Antibody mutations against a Caldivirga thioredoxin-like protein

The target is a thioredoxin-like fold domain-containing protein from Caldivirga, possibly one domain of a longer chain. Its site spans strands, helices and loops, mixing acidic side chains with hydrophobic ones. The binder is an antibody Fv with heavy (HC) and light (LC) chains, each numbered sequentially. All structures and binding outcomes here are computed, not measured.

Target sequence: MEVIVITASWDVHLGFIKYHCRRLLRKGIPCEVTMINNNDAKELLIKYGVKNGIIRIPTVLVLSKNGVNVIDVYQLRSL

Starting antibody: VH: EVQLQQSGAELVKAGASVKLSCPASGLSHPSPFLHWVKQRPEQGLEWIGRIIEVTGITKFDPKFQGKATITADTSSNTAYLQLSSLTSEDTAVYYCARTLNKALVYWGQGTTLTVSS VL: DIQMTQSSSSFSVSLGDRVTITCKATEDIDDKVAWYQQKPGSAPRLLISGEDLLQTGVPSRFSGSGSGKDYTLSITSLQTEDVATYYCQQTYNSPRTFGGGTKLEIK

Structure prediction before any mutation:
Amino acid sequence: MEVIVITASWDVHLGFIKYHCRRLLRKGIPCEVTMINNNDAKELLIKYGVKNGIIRIPTVLVLSKNGVNVIDVYQLRSL
Amino acid sequence: EVQLQQSGAELVKAGASVKLSCPASGLSHPSPFLHWVKQRPEQGLEWIGRIIEVTGITKFDPKFQGKATITADTSSNTAYLQLSSLTSEDTAVYYCARTLNKALVYWGQGTTLTVSS
Amino acid sequence: DIQMTQSSSSFSVSLGDRVTITCKATEDIDDKVAWYQQKPGSAPRLLISGEDLLQTGVPSRFSGSGSGKDYTLSITSLQTEDVATYYCQQTYNSPRTFGGGTKLEIK
């Protein structure tokens, strides 16, 4: 399992994201925090981070045997 | 475990094109990124570009724009590097590599390309 | 685009030495650096990604540090198997540029 979080420096969830991403890393689960101005992140955001014509910041991706899943930011705690 | 088994060595004439392959085995989930890296004899590593396999979208270092093309076949878990208008400067070892947490964790063994005049 | 500069192309070292290899980025890369080891005839091997997260099977004598534009790879108590070329790479943005490499040679 691998986790990718696409966010921005102004995201109010940034502290929550960084805390839980570090927790996942200590558990041996790769977790990456990347910013929307990153040109790799933009492409993932276009594919997965748009719902009903709205770009969602943060976008949290979980890559697993079941493919790529988008989860709510607060679900990071449950991983 | 992930293994990248690159195609064998190539000897190609200047001016021609070549297509190198990087089939992967042991993938446990879709990897969003596959990278190609060049290393000329006794020189450093040069990042060529990457493909986002789930979208097919590529990005290149500007020095390889127009020289390199990266494609992928998701049904066979194989990525390709095509190099056009070959010159002696293209003589190098070419690596494919896959990211885990942004870093290049899984490396192929390299394909040696020799461009003859 | 971000360029990575390794200040020394080679070091002459002795077994047991502490070795420090530096890498400087042209922009702040927010600790998004990776360090690779390469021995002749082999593909590069990832040692460290991010701040100082060692990869599985990498000896604890390897450590990474730095922030902003300036990053280091440290090897404490150099062993014979550590004789290799070391590359940094910024993983902040594409193109994901490498440093020029630093080769360790035994005195």

Initially, HC Arg50 and LC Arg96 form salt bridges with target Asp40, HC Lys102 pairs with target Glu32, and CDR-H1 rests against target Leu63. Each mutant is made from and compared with the incumbent, the best design so far.

Q: What is the expected outcome of HC Leu100 to Ile with LC Asn93 to Asp?

A: Binding is likely improved, and this mutant becomes the incumbent. HC Leu100 lay against target Pro30, whereas Ile makes no stable contact. LC Asp93 keeps Asn's hydrogen bonds to target Asn39 and adds one to Asn38, though it sits near the like-charged Asp40. The richer polar network may help, but neither mutation is tested alone.

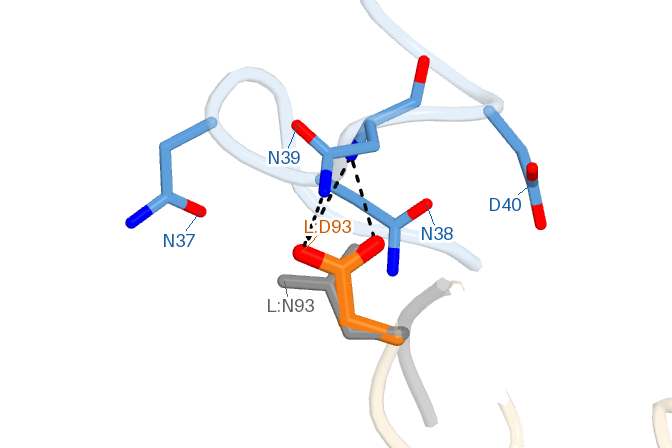
LC Asn93 to Asp beside target Asn38, Asn39 and Asp40, with the old side chain gray, the new orange and target residues blue. Each close-up shows one of several predicted models, with close polar atoms joined by dashes; only those that persist from model to model count as bonds in the text.

Q: Does HC His29 to Asn make the antibody stick better?

A: No, predicted binding stays roughly where it was, so His remains. His touches target Met1, Glu2, Leu63 and Ser64 and hydrogen-bonds to Glu2. Asn bonds to the Met1 backbone instead. The pose shifts and HC Ser31 picks up a bond to target Glu2, perhaps offsetting the loss.

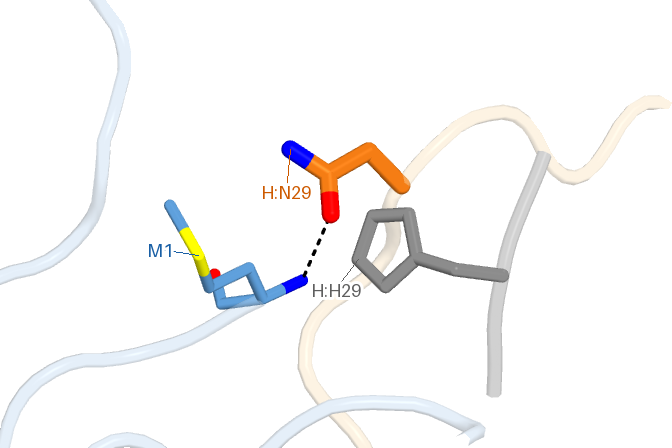
HC His29 to Asn near target Met1, with the old binder overlaid on the new pose.

Q: Would HC Ser28 to Met with HC Asn101 to Phe bind less well than the incumbent?

A: Yes, far less well by prediction, and both are dropped. HC Ser28 grazes target Met1 and Lys65, while Met gains a backbone hydrogen bond with Lys65. HC Asn101 brushes target Leu25 and Cys31 through Val33, while Phe brushes only Glu32. These contacts neither explain the fall nor single out a culprit.

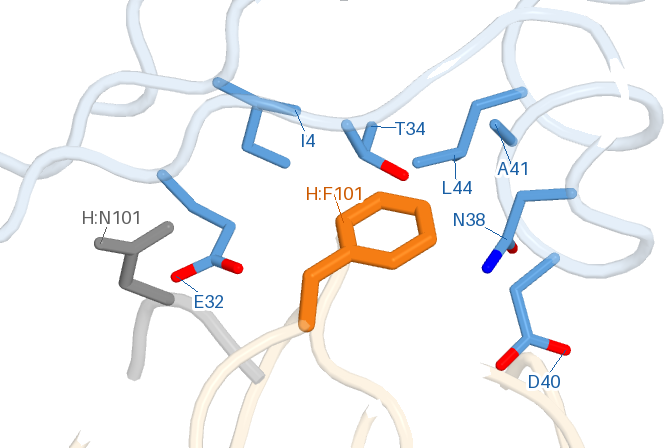
HC Asn101 to Phe near target Glu32, Thr34 and Asp40, with the old binder overlaid on the new pose.

Q: Is binding diminished by HC Phe33 to Thr?

A: No, modelled binding is enhanced, and Thr is carried forward. Phe pressed against target Asp40, while Thr only skims Glu2. Elsewhere, HC Ser31 bonds to target Glu2, the HC Thr55 backbone bonds to target Lys47, and HC Ile57 meets target Leu44. Removing a bulky ring beside a carboxylate may let the loops settle better.

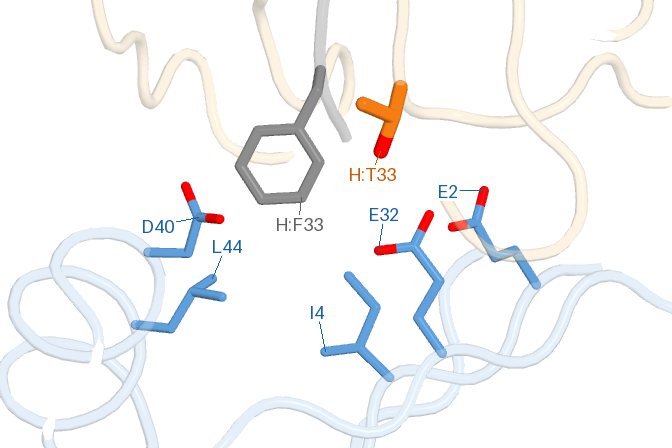
HC Phe33 to Thr among target Glu2, Ile4, Asp40 and Leu44.

Q: If HC Pro32 to Phe were built, would it beat the incumbent?

A: Most likely yes, by prediction, and it takes over. Pro touched target Glu2 and Leu63. Phe lies across target Leu63, Ser64 and Lys65, and its backbone hydrogen-bonds to Glu2, while HC Ser31 loses its bond there. Proline lacks a backbone NH, so replacing it plausibly supplies a donor along with broader packing.

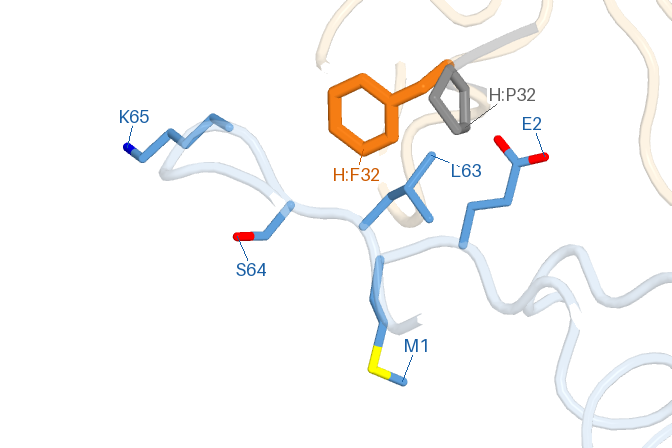
HC Pro32 to Phe beside target Glu2, Leu63, Ser64 and Lys65.

Q: What is expected of HC His29 to Asn in this new background?

A: Binding is likely comparable, and His stays. His now rests on target Gly28 and Ile29, which Asn only grazes, along with Met1 and Pro30. That packing seems to contribute little.

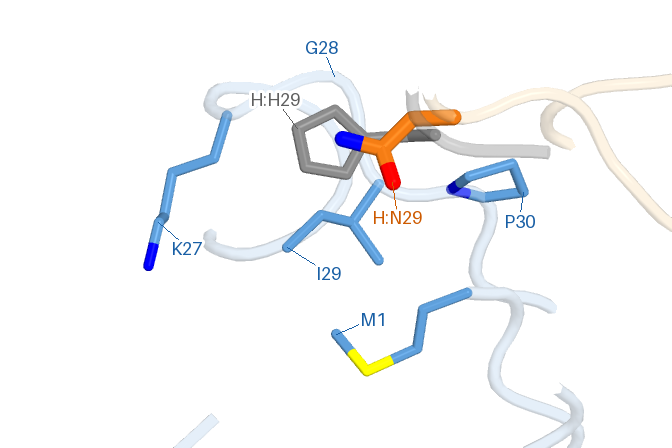
HC His29 to Asn near target Met1, Gly28, Ile29 and Pro30.

Q: Does pairing HC His29 to Asn with HC Thr55 to Val improve binding?

A: No, computed binding is about the same, and neither is kept. Asn again loosens contact with target Gly28 and Ile29. Val, shaped much like Thr, preserves packing on target Tyr48 but loses the backbone bond to Lys47, which appears dispensable here.

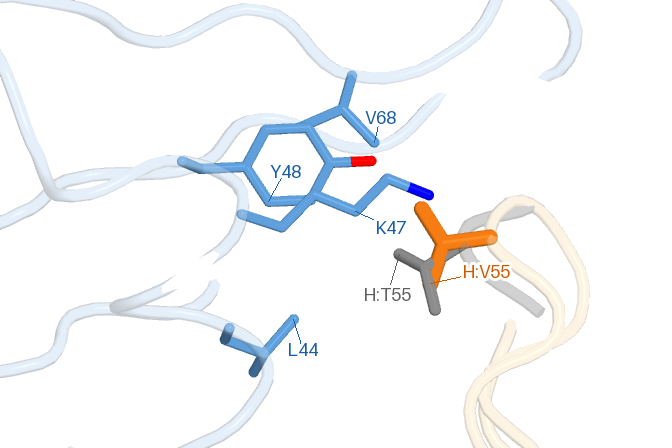
HC Thr55 to Val beside target Lys47 and Tyr48.

Q: Would HC Pro30 to Gly bind less well?

A: No, it is predicted to bind about as well, and Pro remains. Both only brush the target around Met1 and Pro30. With the more flexible Gly, HC His29 gains a backbone bond with target Met1 while HC Val54 leaves target Gly67, possibly an even trade.

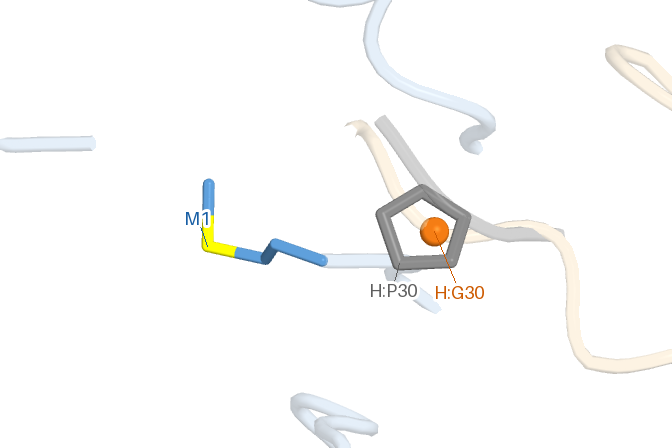
HC Pro30 to Gly near target Met1.

Q: Is binding diminished by HC Thr55 to Trp with LC Ser94 to Arg?

A: Yes, predicted binding is greatly diminished, and both are discarded. HC Thr55 engages target Lys47 and Tyr48, and LC Ser94 hydrogen-bonds to target Asn39 and Asp40. The mutant has no reliable pose, so its contacts are unknown. Either larger side chain might crowd the interface.

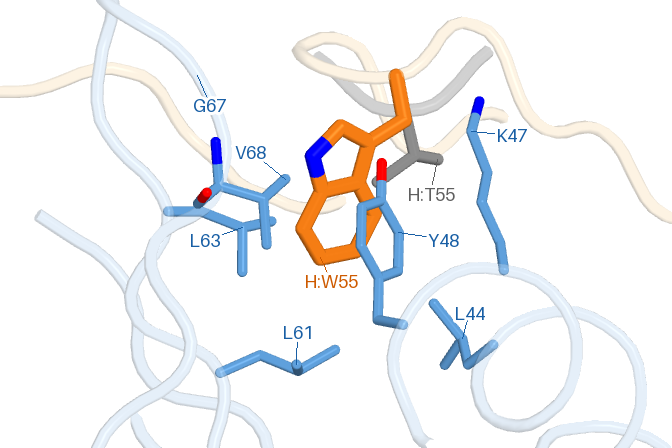
HC Thr55 to Trp near target Leu44, Lys47 and Tyr48, with the mutant overlaid on the earlier design's pose.

Q: If HC Phe32 to Leu were built, would it beat the incumbent?

A: Probably not; they are predicted to be even, and Phe stays. Leu keeps the backbone bond to target Glu2 and the packing on Leu63 and Ser64, giving up Lys65. An aromatic ring therefore seems unnecessary.

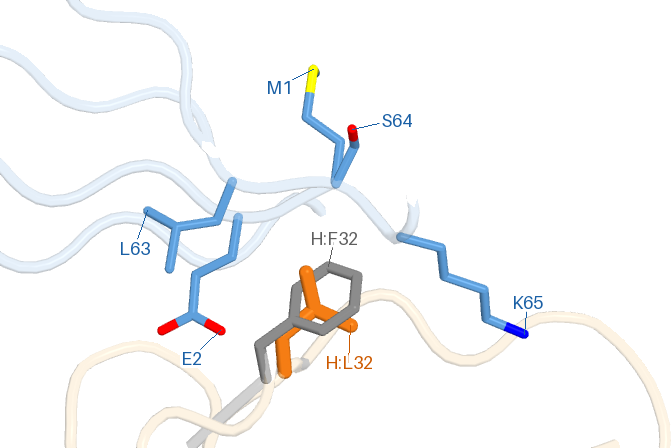
HC Phe32 to Leu beside target Glu2, Leu63, Ser64 and Lys65.

Q: What is the expected outcome of HC Ile100 to Val?

A: Binding is likely comparable, so Ile is retained. In the incumbent, Ile makes a backbone hydrogen bond with target Cys31. The shorter Val leans on target Pro30 instead, and HC Val54 loses target Gly67. Either branched side chain apparently serves.

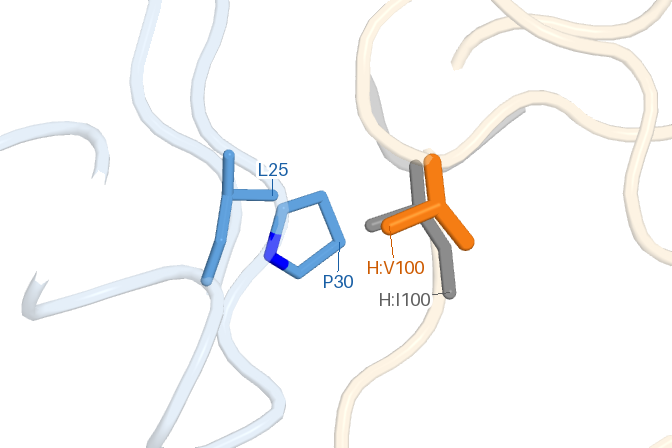
HC Ile100 to Val near target Leu25 and Pro30.

Q: Does HC Ile57 to Arg make the antibody stick better?

A: No, it makes modelled binding much worse, and Ile stays. Ile nestles against target Glu43 and Leu44. Arg forms a salt bridge with Glu43 but leaves Leu44 and approaches the positive Lys47. HC Lys59 loses its own bridge to target Glu43, HC Thr55 its bond to target Lys47, and HC Val54 its touch on target Gly67. Arg seems merely to displace an existing charge pair, while adding repulsion and sacrificing hydrophobic contact.

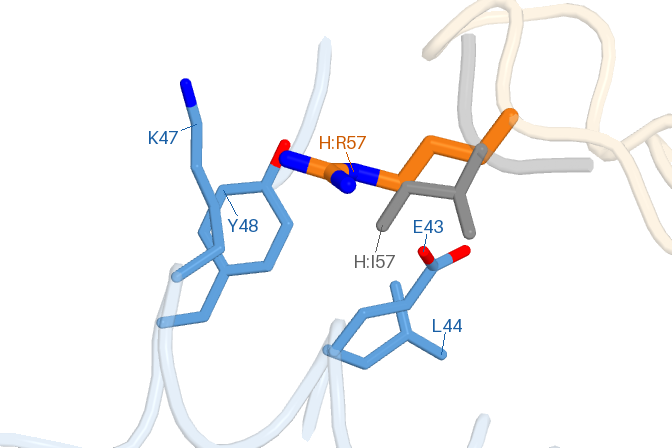
HC Ile57 to Arg among target Glu43, Leu44 and Lys47.

Q: Would HC Val54 to Thr bind less well?

A: No, about as well by prediction, and Val remains. Val sits against target Leu63 and Gly67, while the more polar Thr only skims Leu63, Ser64 and Val68. Close packing here appears optional.

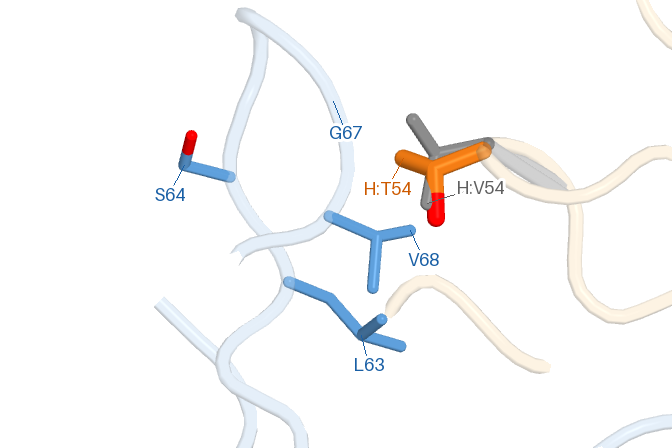
HC Val54 to Thr near target Leu63, Ser64, Gly67 and Val68.

Q: Is binding diminished by LC Leu53 to Val?

A: No, computed binding is essentially unchanged, and Leu stays. Neither side chain holds a contact with the target, which probably explains the indifference.

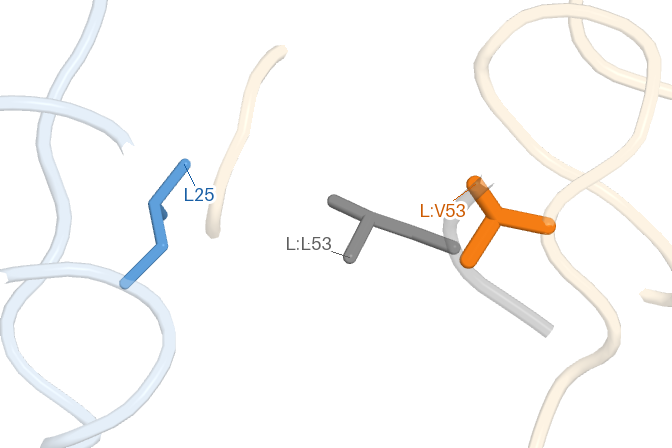
LC Leu53 to Val, shown with target Leu25.

Q: If LC Ser94 to Arg were built alone, would it beat the incumbent?

A: Probably not; it is predicted to fall far short, and Ser stays. Ser bonds through its backbone to target Asn39 and Asp40, and through its hydroxyl to Asp40. With Arg, no dependable pose emerges. Despite its complementary charge, Arg may be too large where HC Arg50 and LC Arg96 already attend target Asp40. This mutation could account for the earlier double mutant's fall, leaving HC Trp55 unjudged.

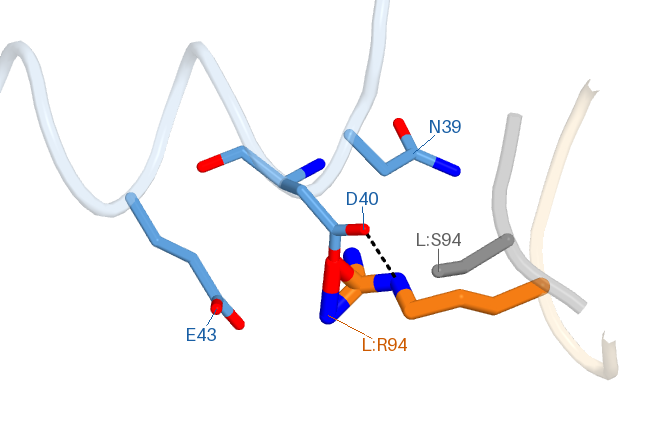
LC Ser94 to Arg beside target Asn39, Asp40 and Glu43.

Q: What is the expected outcome of LC Asp52 to Gly?

A: Binding is likely comparable, and Asp is retained. Neither residue has a lasting target contact, so removing the charge apparently costs little.

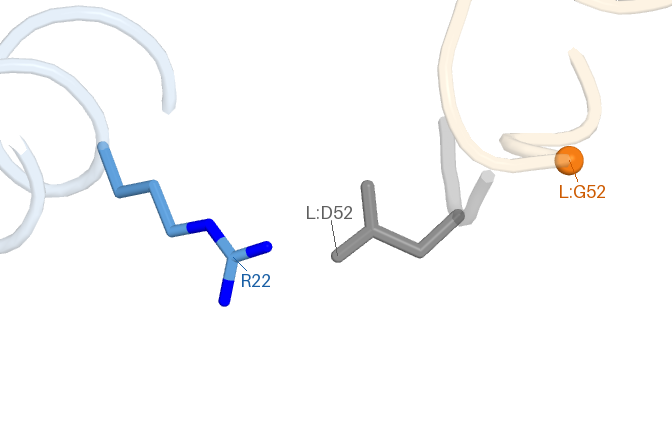
LC Asp52 to Gly, shown with target Arg22.

The best design overall carries HC Pro32 to Phe, HC Phe33 to Thr, HC Leu100 to Ile and LC Asn93 to Asp. It is predicted to bind far better than the starting antibody, with a confidently modelled interface.

Final antibody: VH: EVQLQQSGAELVKAGASVKLSCPASGLSHPSFTLHWVKQRPEQGLEWIGRIIEVTGITKFDPKFQGKATITADTSSNTAYLQLSSLTSEDTAVYYCARTINKALVYWGQGTTLTVSS VL: DIQMTQSSSSFSVSLGDRVTITCKATEDIDDKVAWYQQKPGSAPRLLISGEDLLQTGVPSRFSGSGSGKDYTLSITSLQTEDVATYYCQQTYDSPRTFGGGTKLEIK

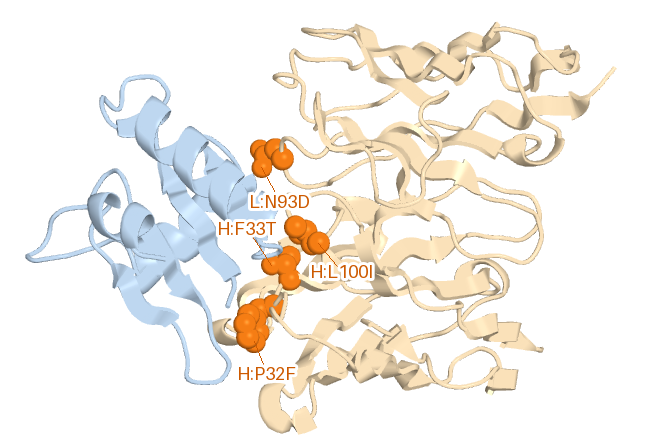
The whole final complex, with the target pale blue, the binder pale orange and side chains that differ from the start as orange spheres.

The predictions favor a polar grip on target Asn38, Asn39 and Asp40, with Asp at LC 93, a small Ser at LC 94, and positive charges from HC Arg50 and LC Arg96. They favor Phe or Leu at HC 32 against target Leu63, and a small Thr at HC 33; in the final model both positions hydrogen-bond to target Glu2. Hydrophobic HC Ile52 and Ile57 cover target Leu44, HC Lys59 pairs with target Glu43, and CDR-H3 bonds to the target backbone at Cys31 and Val33. HC 29, 30, 54 and 100 and LC 52 and 53 tolerate the modest changes tried from this design.

The predictions disfavor Pro at HC 32, Phe at HC 33, the combination of HC Met28 and Phe101, and Arg at HC 57 or LC 94, where the nearby target acids already have partners.